# Editing a nanobody against a putative transcriptional regulator

An aspartate in a loop of the target, a putative transcriptional regulator, sat in the middle of the site, offering its acidic side chain to the second binding loop (CDR2) of a 126-residue nanobody. Nothing here was measured: both structures and outcomes were predicted by computer.

Target sequence: MENREENLVKKTCRELGITQKELAKKIGVPNGTVNRWASTDDIPKMTVLALKLLMENRELKTGIEYITKGFSIFSKHQQKATV

Starting nanobody: QVQLQESGGGLVQAGGSLRLSCAASERTFDITAMGWFRQGPGKEREFAAAIYWRSGSTYYADSVKGRFTISRDNDKNTVYLQMNSLKPDDTAVYYCAAAEGVTEGEIGELVGYDYWGQGTQVTVSS

Computed backbone of the complex, before any changes:
Amino acid sequence: MENREENLVKKTCRELGITQKELAKKIGVPNGTVNRWASTDDIPKMTVLALKLLMENRELKTGIEYITKGFSIFSKHQQKATV
Amino acid sequence: QVQLQESGGGLVQAGGSLRLSCAASERTFDITAMGWFRQGPGKEREFAAAIYWRSGSTYYADSVKGRFTISRDNDKNTVYLQMNSLKPDDTAVYYCAAAEGVTEGEIGELVGYDYWGQGTQVTVSS
């Protein structure tokens, strides 16, 4: 039970914070197709690649946000008072 | 990166049995299916058996149905091929393969698979 891995479609939806319906719209396929993928491992290679890339893209965007925020904080601390 | 390592090959007399194992080197959450292909002397590599990792659905070539059984152990990232009632025609190098996405129509085709093991020799003497 604990060793059962989450289906890749369900994992992607959870990590992106979206529903299966929203995923279907995002990747341009019918809702029924995504629902079937979420209940089986019969998932096309192109779809697995797309899900993998979507999750990687989100991770990179999150990383960029942290770098940008860190730079903003650093810049505020670099400011000096002027007369 | 996934690496596949087969084991369990060897020499066996006709009518005998062997069990092949294939261990994946790392967690395989992107892999949806694993399978076994074989290449006999002077022949092309051909499908033997496959299993969808999470559902456990199995597929077999006609030439091995009823004699071979594929199974998995998700905890060990390992797939097994139990080969019974072996015949000399089963003599081949057996390759483990894994797919990051493959449909039922493609599960028996070489192009469906992204990672391959080095192969293990199975020799069936008469």

Numbering runs sequentially along each chain, without an antibody numbering scheme. Each mutant was built from the working design, the best so far, and compared with it.

## D30E, Y52N and E104R

Predicted affinity after D30E, Y52N and E104R stood below that of the working design. Originally, CDR1's D30 formed a salt bridge with target K52, CDR2's Y52 lay against target D41 and D42, and CDR3's E104 hydrogen-bonded to D42 through its backbone. The mutant had no reliable pose, leaving the responsible change unclear.

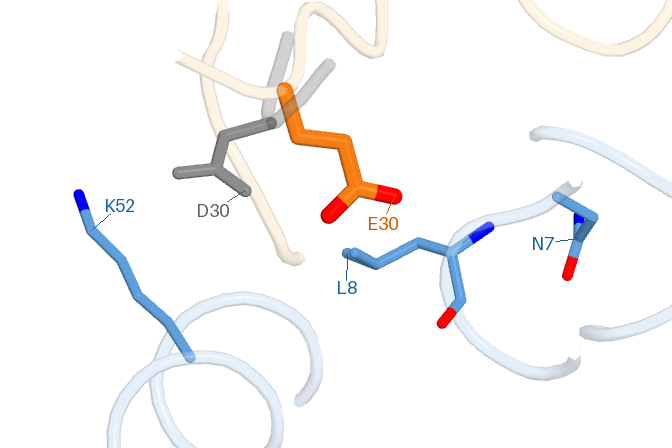
D30E, overlaid on the earlier pose near target N7, L8 and K52, with the old side chain gray, the new one orange and target residues blue. In every panel, a dashed line is a polar contact in that particular model; the discussion ignores those that don't recur across predictions.

## Y52R, G101V and V102G

Combining Y52R, G101V and V102G was likely a setback. In CDR3, the backbones of G101 and V102 had hydrogen-bonded to target K45 and I43, respectively. Moving the glycine may have altered the loop's shape, but the model could not place this mutant convincingly.

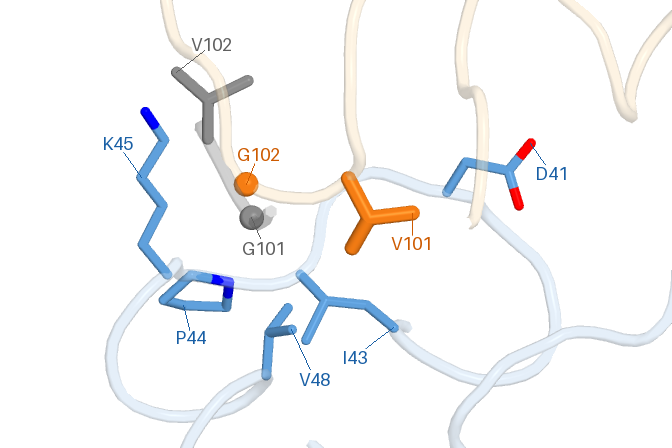
G101V and V102G beside target I43, P44 and K45.

## V102T

With V102T, the nanobody was expected to bind less strongly, and its placement became uncertain. Threonine resembles valine in shape and could supply the same backbone bond to target I43, so its added polarity may have been the problem.

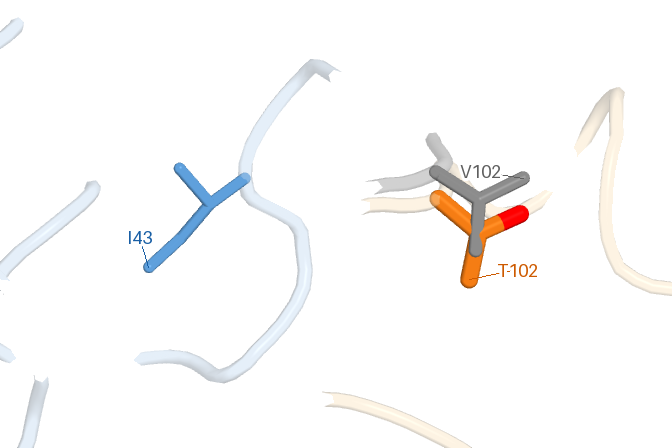
V102T beside target I43.

## Y52R and T103S

The Y52R and T103S mutant performed about on par with the working design in the prediction, and was not kept. R52 hydrogen-bonded to the backbone of target D41, while position 103 traded packing on target P44 for a backbone bond with I43. Binder D30 lost its salt bridge and R54 its backbone bond to D41, perhaps offsetting the gains.

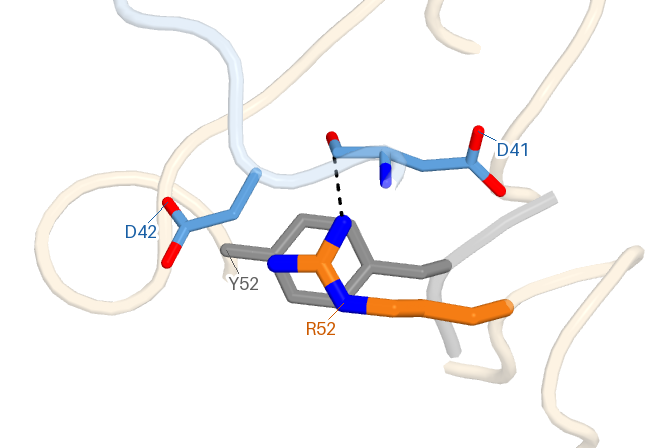
Y52R beside target D41 and D42.

## T32S

Computed affinity after T32S fell below that of the working design, with no dependable pose. CDR1's T32 had only grazed target D41 and V48, so its contacts did not explain the loss.

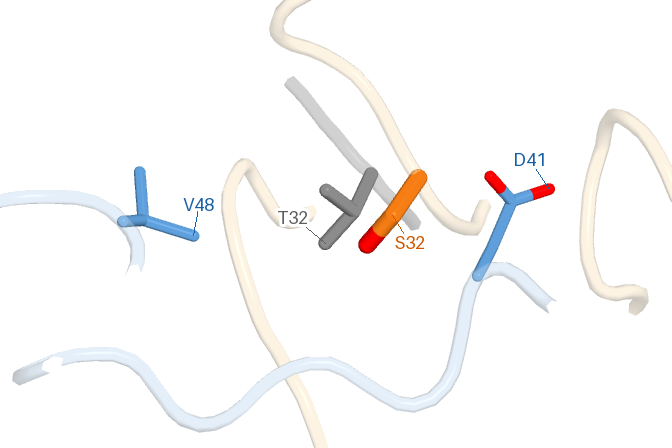
T32S near target D41 and V48.

## T32I, Y52R and G112V

Together, T32I, Y52R and G112V were a probable step backward. They enlarged a peripheral CDR1 residue, replaced the ring against target D41 and D42, and removed a CDR3 glycine whose backbone bonded to target K45. No credible complex emerged to separate their effects.

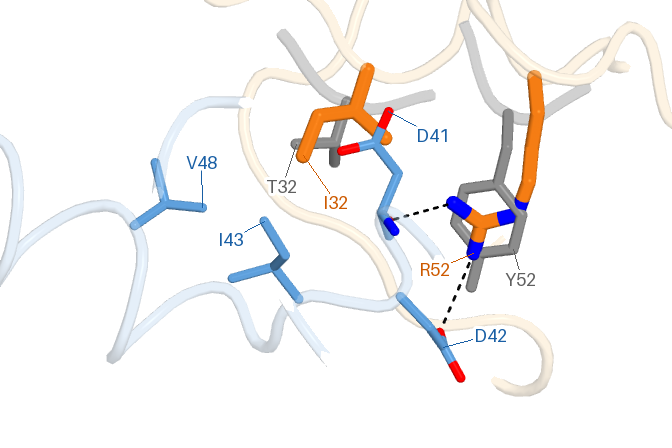
Y52R and T32I near target D41, D42 and V48.

## R54H

Given R54H, the nanobody was predicted to bind more strongly. In CDR2, histidine gave up arginine's salt bridge with target E5, but kept the hydrogen bonds to E6 and D41 and packed against E6, N7 and D41. Binder S55 also gained packing and a hydrogen bond with target T40. The compact ring may have let the loop settle closer. This mutant became the working design.

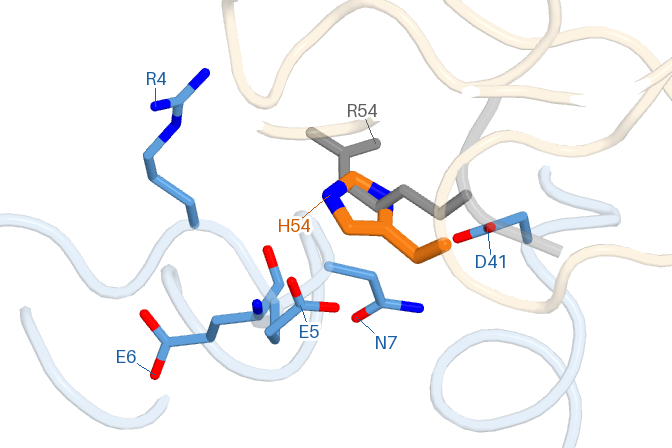
R54H among target E5, E6, N7 and D41.

## F29W

The F29W mutant was modelled as roughly equal to the working design and was set aside. CDR1's phenylalanine had touched target E6 and K11, whereas tryptophan retained only K11, and framework N74 lost a hydrogen bond to target E5. The larger ring apparently bought nothing.

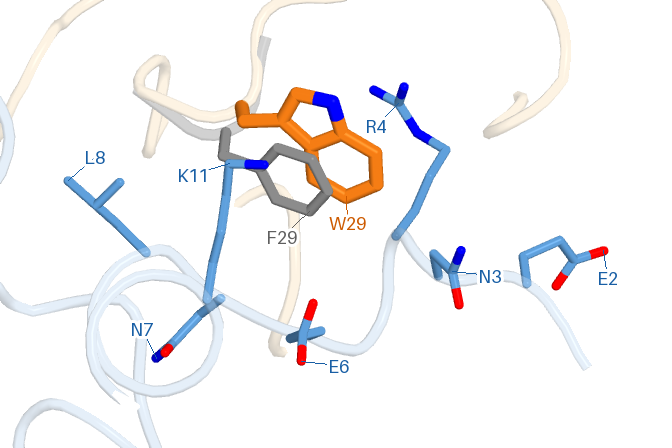
F29W near target E6 and K11.

## V102T with H54 in place

Predicted affinity after V102T stood far below that of the working design. Again, no trustworthy pose remained to show the backbone pairing with target I43. Losses in both backgrounds suggested that this position preferred a nonpolar side chain.

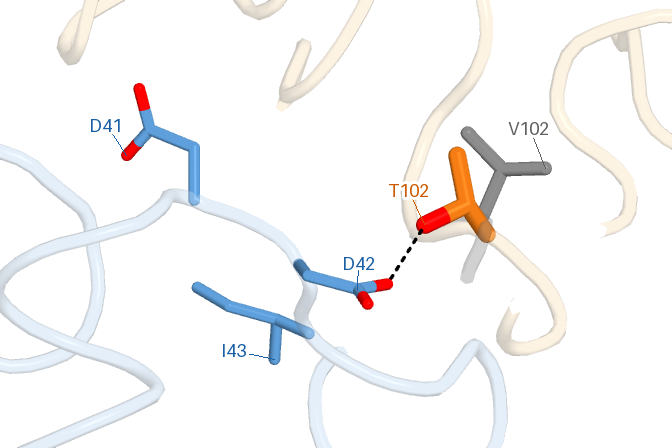
V102T near target D41, D42 and I43.

## V111N and G112P

The CDR3 pair V111N and G112P was likely a change for the worse. V111 had brushed target K45, while N111 made no lasting contact. P112 preserved the backbone bond to K45, but binder G101 lost its own, possibly because the loop had shifted.

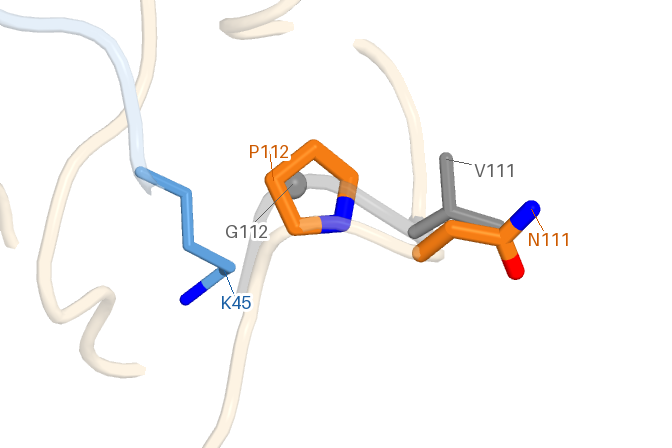
G112P and V111N beside target K45.

## Y52S

With Y52S, the nanobody was expected to bind far less strongly, and could not be placed with confidence. Tyrosine had covered target D41 and D42. Serine retained a hydroxyl but lacked the ring's breadth and reach, which presumably mattered more.

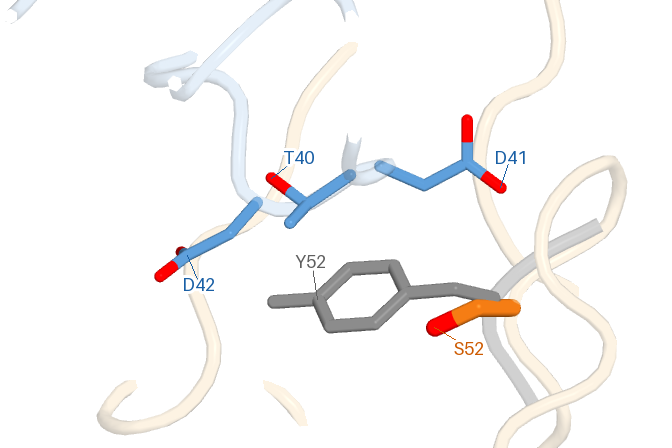
Y52S beside target T40, D41 and D42.

## S55K and G101A

The S55K and G101A mutant performed far worse than the working design in the model, yielding no convincing pose. CDR2's S55 had contacted target T40 and D41, and G101 had bonded to target K45. Either larger side chain could have crowded a close backbone approach.

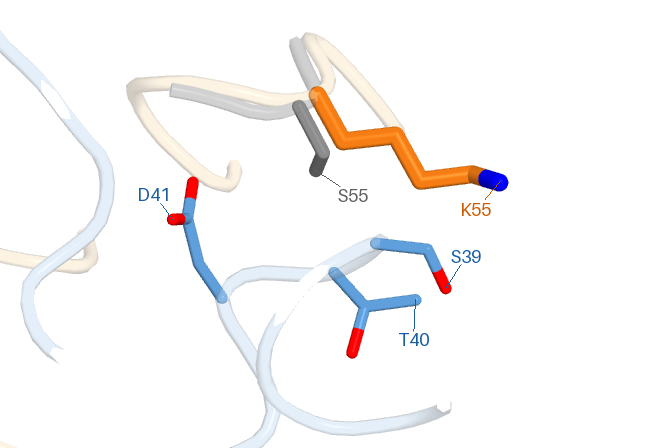
S55K near target S39, T40 and D41.

## F29M, Y52R and S55L

Computed affinity after F29M, Y52R and S55L stood below that of the working design. M29 added contact with target N7, and R52 formed a salt bridge with target D42. However, L55 replaced serine's hydrogen bonds with packing alone, and binder H54 lost its bonds to target E6 and D41. Those losses may have outweighed the new charge pair.

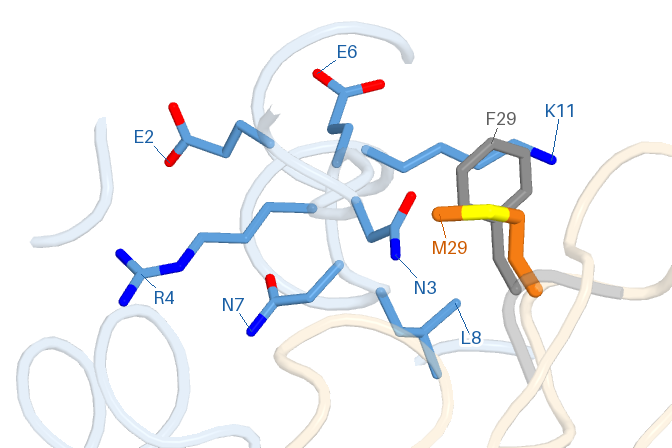
F29M near target E6, N7 and K11.

## D30W and S55G

Pairing D30W with S55G was likely an improvement. W30 exchanged the salt bridge with target K52 for packing across L8, V48, L51, K52 and M55, a largely nonpolar helical surface well suited to an indole ring. G55 let go of target T40 but kept the backbone bond to D41. Tryptophan's burial was a plausible cause, though neither change was tested alone. Both were carried forward.

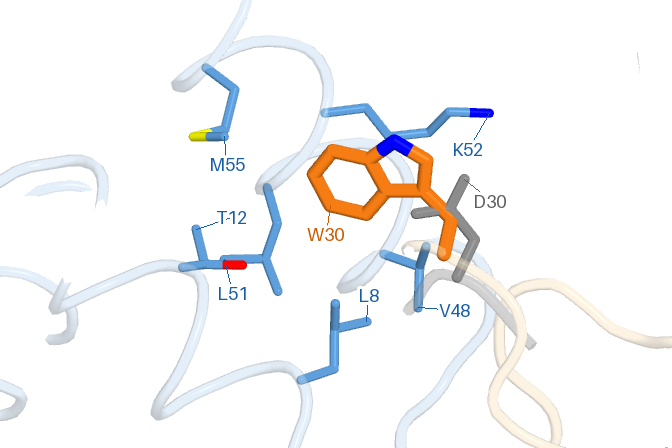
D30W against target L8, V48, L51, K52 and M55.

## F29Y, E104N and G105D

Given F29Y, E104N and G105D, the nanobody was predicted to bind more strongly. Y29 left target M55, stayed on L8 and K11, reached E15 and hydrogen-bonded to T12. N104 lost a backbone bond to target D42 but removed the like charge beside it, while D105 made no persistent contact. In CDR2, H54 shifted its backbone bond from target D41 to E5, and S57 gained a bond to D41. The added hydroxyl and relieved repulsion may both have helped. All these changes entered the working design.

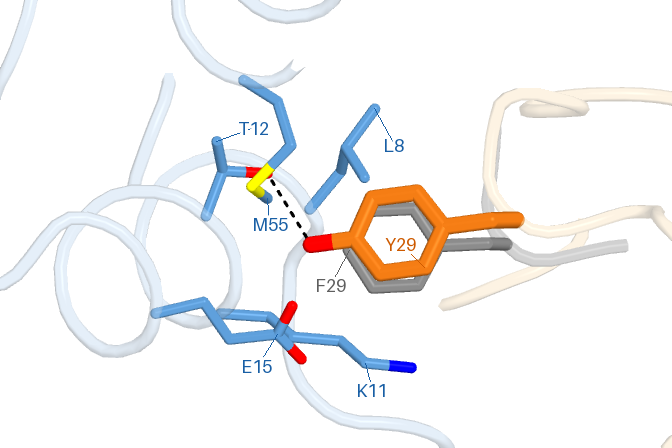
F29Y among target L8, K11, T12 and E15.

## Y52G

The Y52G mutant performed worse than the working design in the prediction. Glycine hardly reached target D41 and no longer covered D42. The backbones of binder H54 and G56 gained bonds to D41, but W53 lost its bond to target E5 and S57 a bond to D41. The rearrangement apparently could not replace the ring.

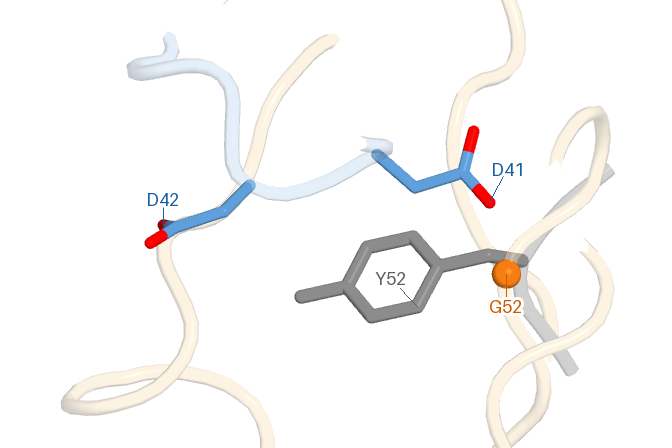
Y52G near target D41 and D42.

## Y52E, S57N and T103E

Predicted affinity after Y52E, S57N and T103E stood far below that of the working design, with no reliable pose. The changes replaced residues that had packed on target D41 and D42, hydrogen-bonded to D41, and rested on P44, respectively. Adding glutamates near an acidic loop may have caused repulsion.

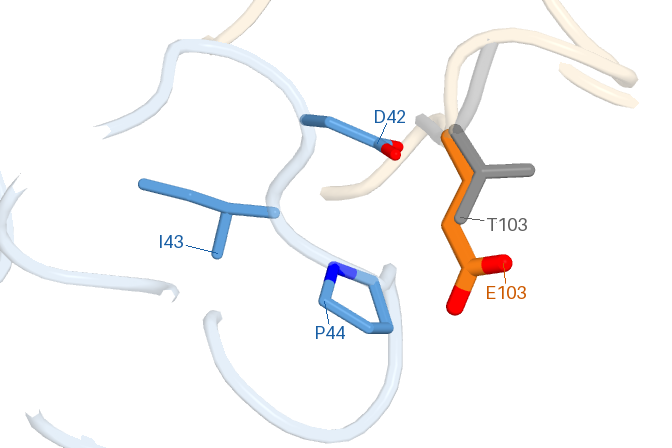
T103E, overlaid on the earlier pose near target D42, I43 and P44.

## The resulting design and the target's preferences

The best design carried F29Y, D30W, R54H, S55G, E104N and G105D. It had a confidently modelled interface and was predicted to bind far better than the starting nanobody.

Final sequence: QVQLQESGGGLVQAGGSLRLSCAASERTYWITAMGWFRQGPGKEREFAAAIYWHGGSTYYADSVKGRFTISRDNDKNTVYLQMNSLKPDDTAVYYCAAAEGVTNDEIGELVGYDYWGQGTQVTVSS

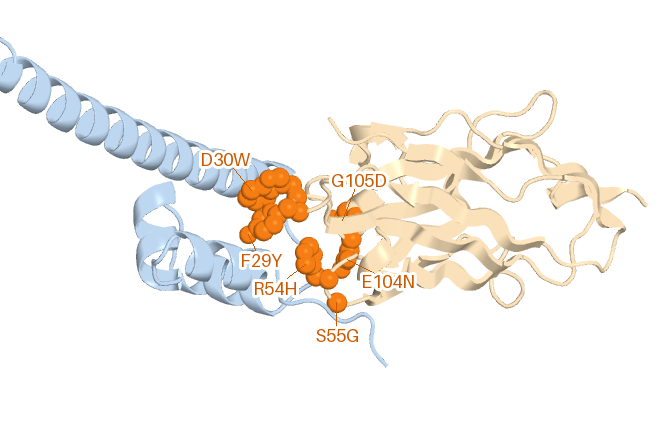
The final complex, with the target pale blue, the binder pale orange and the changed side chains as orange spheres.

Against the target's helices, the predictions favored aromatics in CDR1: tryptophan at 30 over the patch around L8, L51 and M55, and tyrosine at 29 bonding to T12. Both arrived alongside other changes, so their individual contributions remained uncertain.

Along the target's loops, they favored histidine at binder position 54 near E5 and N7, and a large side chain at 52 over D41 and D42. Tyrosine served there, and arginine held level in only one combination. Small residues at 55 and 57 bonded to D41, while neutral asparagine at 104 sat beside D42.

In CDR3, the favored design retained G101, V102 and G112 for backbone bonds to target K45 and I43, with binder E100 and D114 pairing with target K52 and K45. The clearest things to avoid were shrinking binder Y52 or T32 and making V102 polar. Grouped changes also cautioned against bulk at 55, replacing those CDR3 glycines, and adding negative charge near the target's aspartates.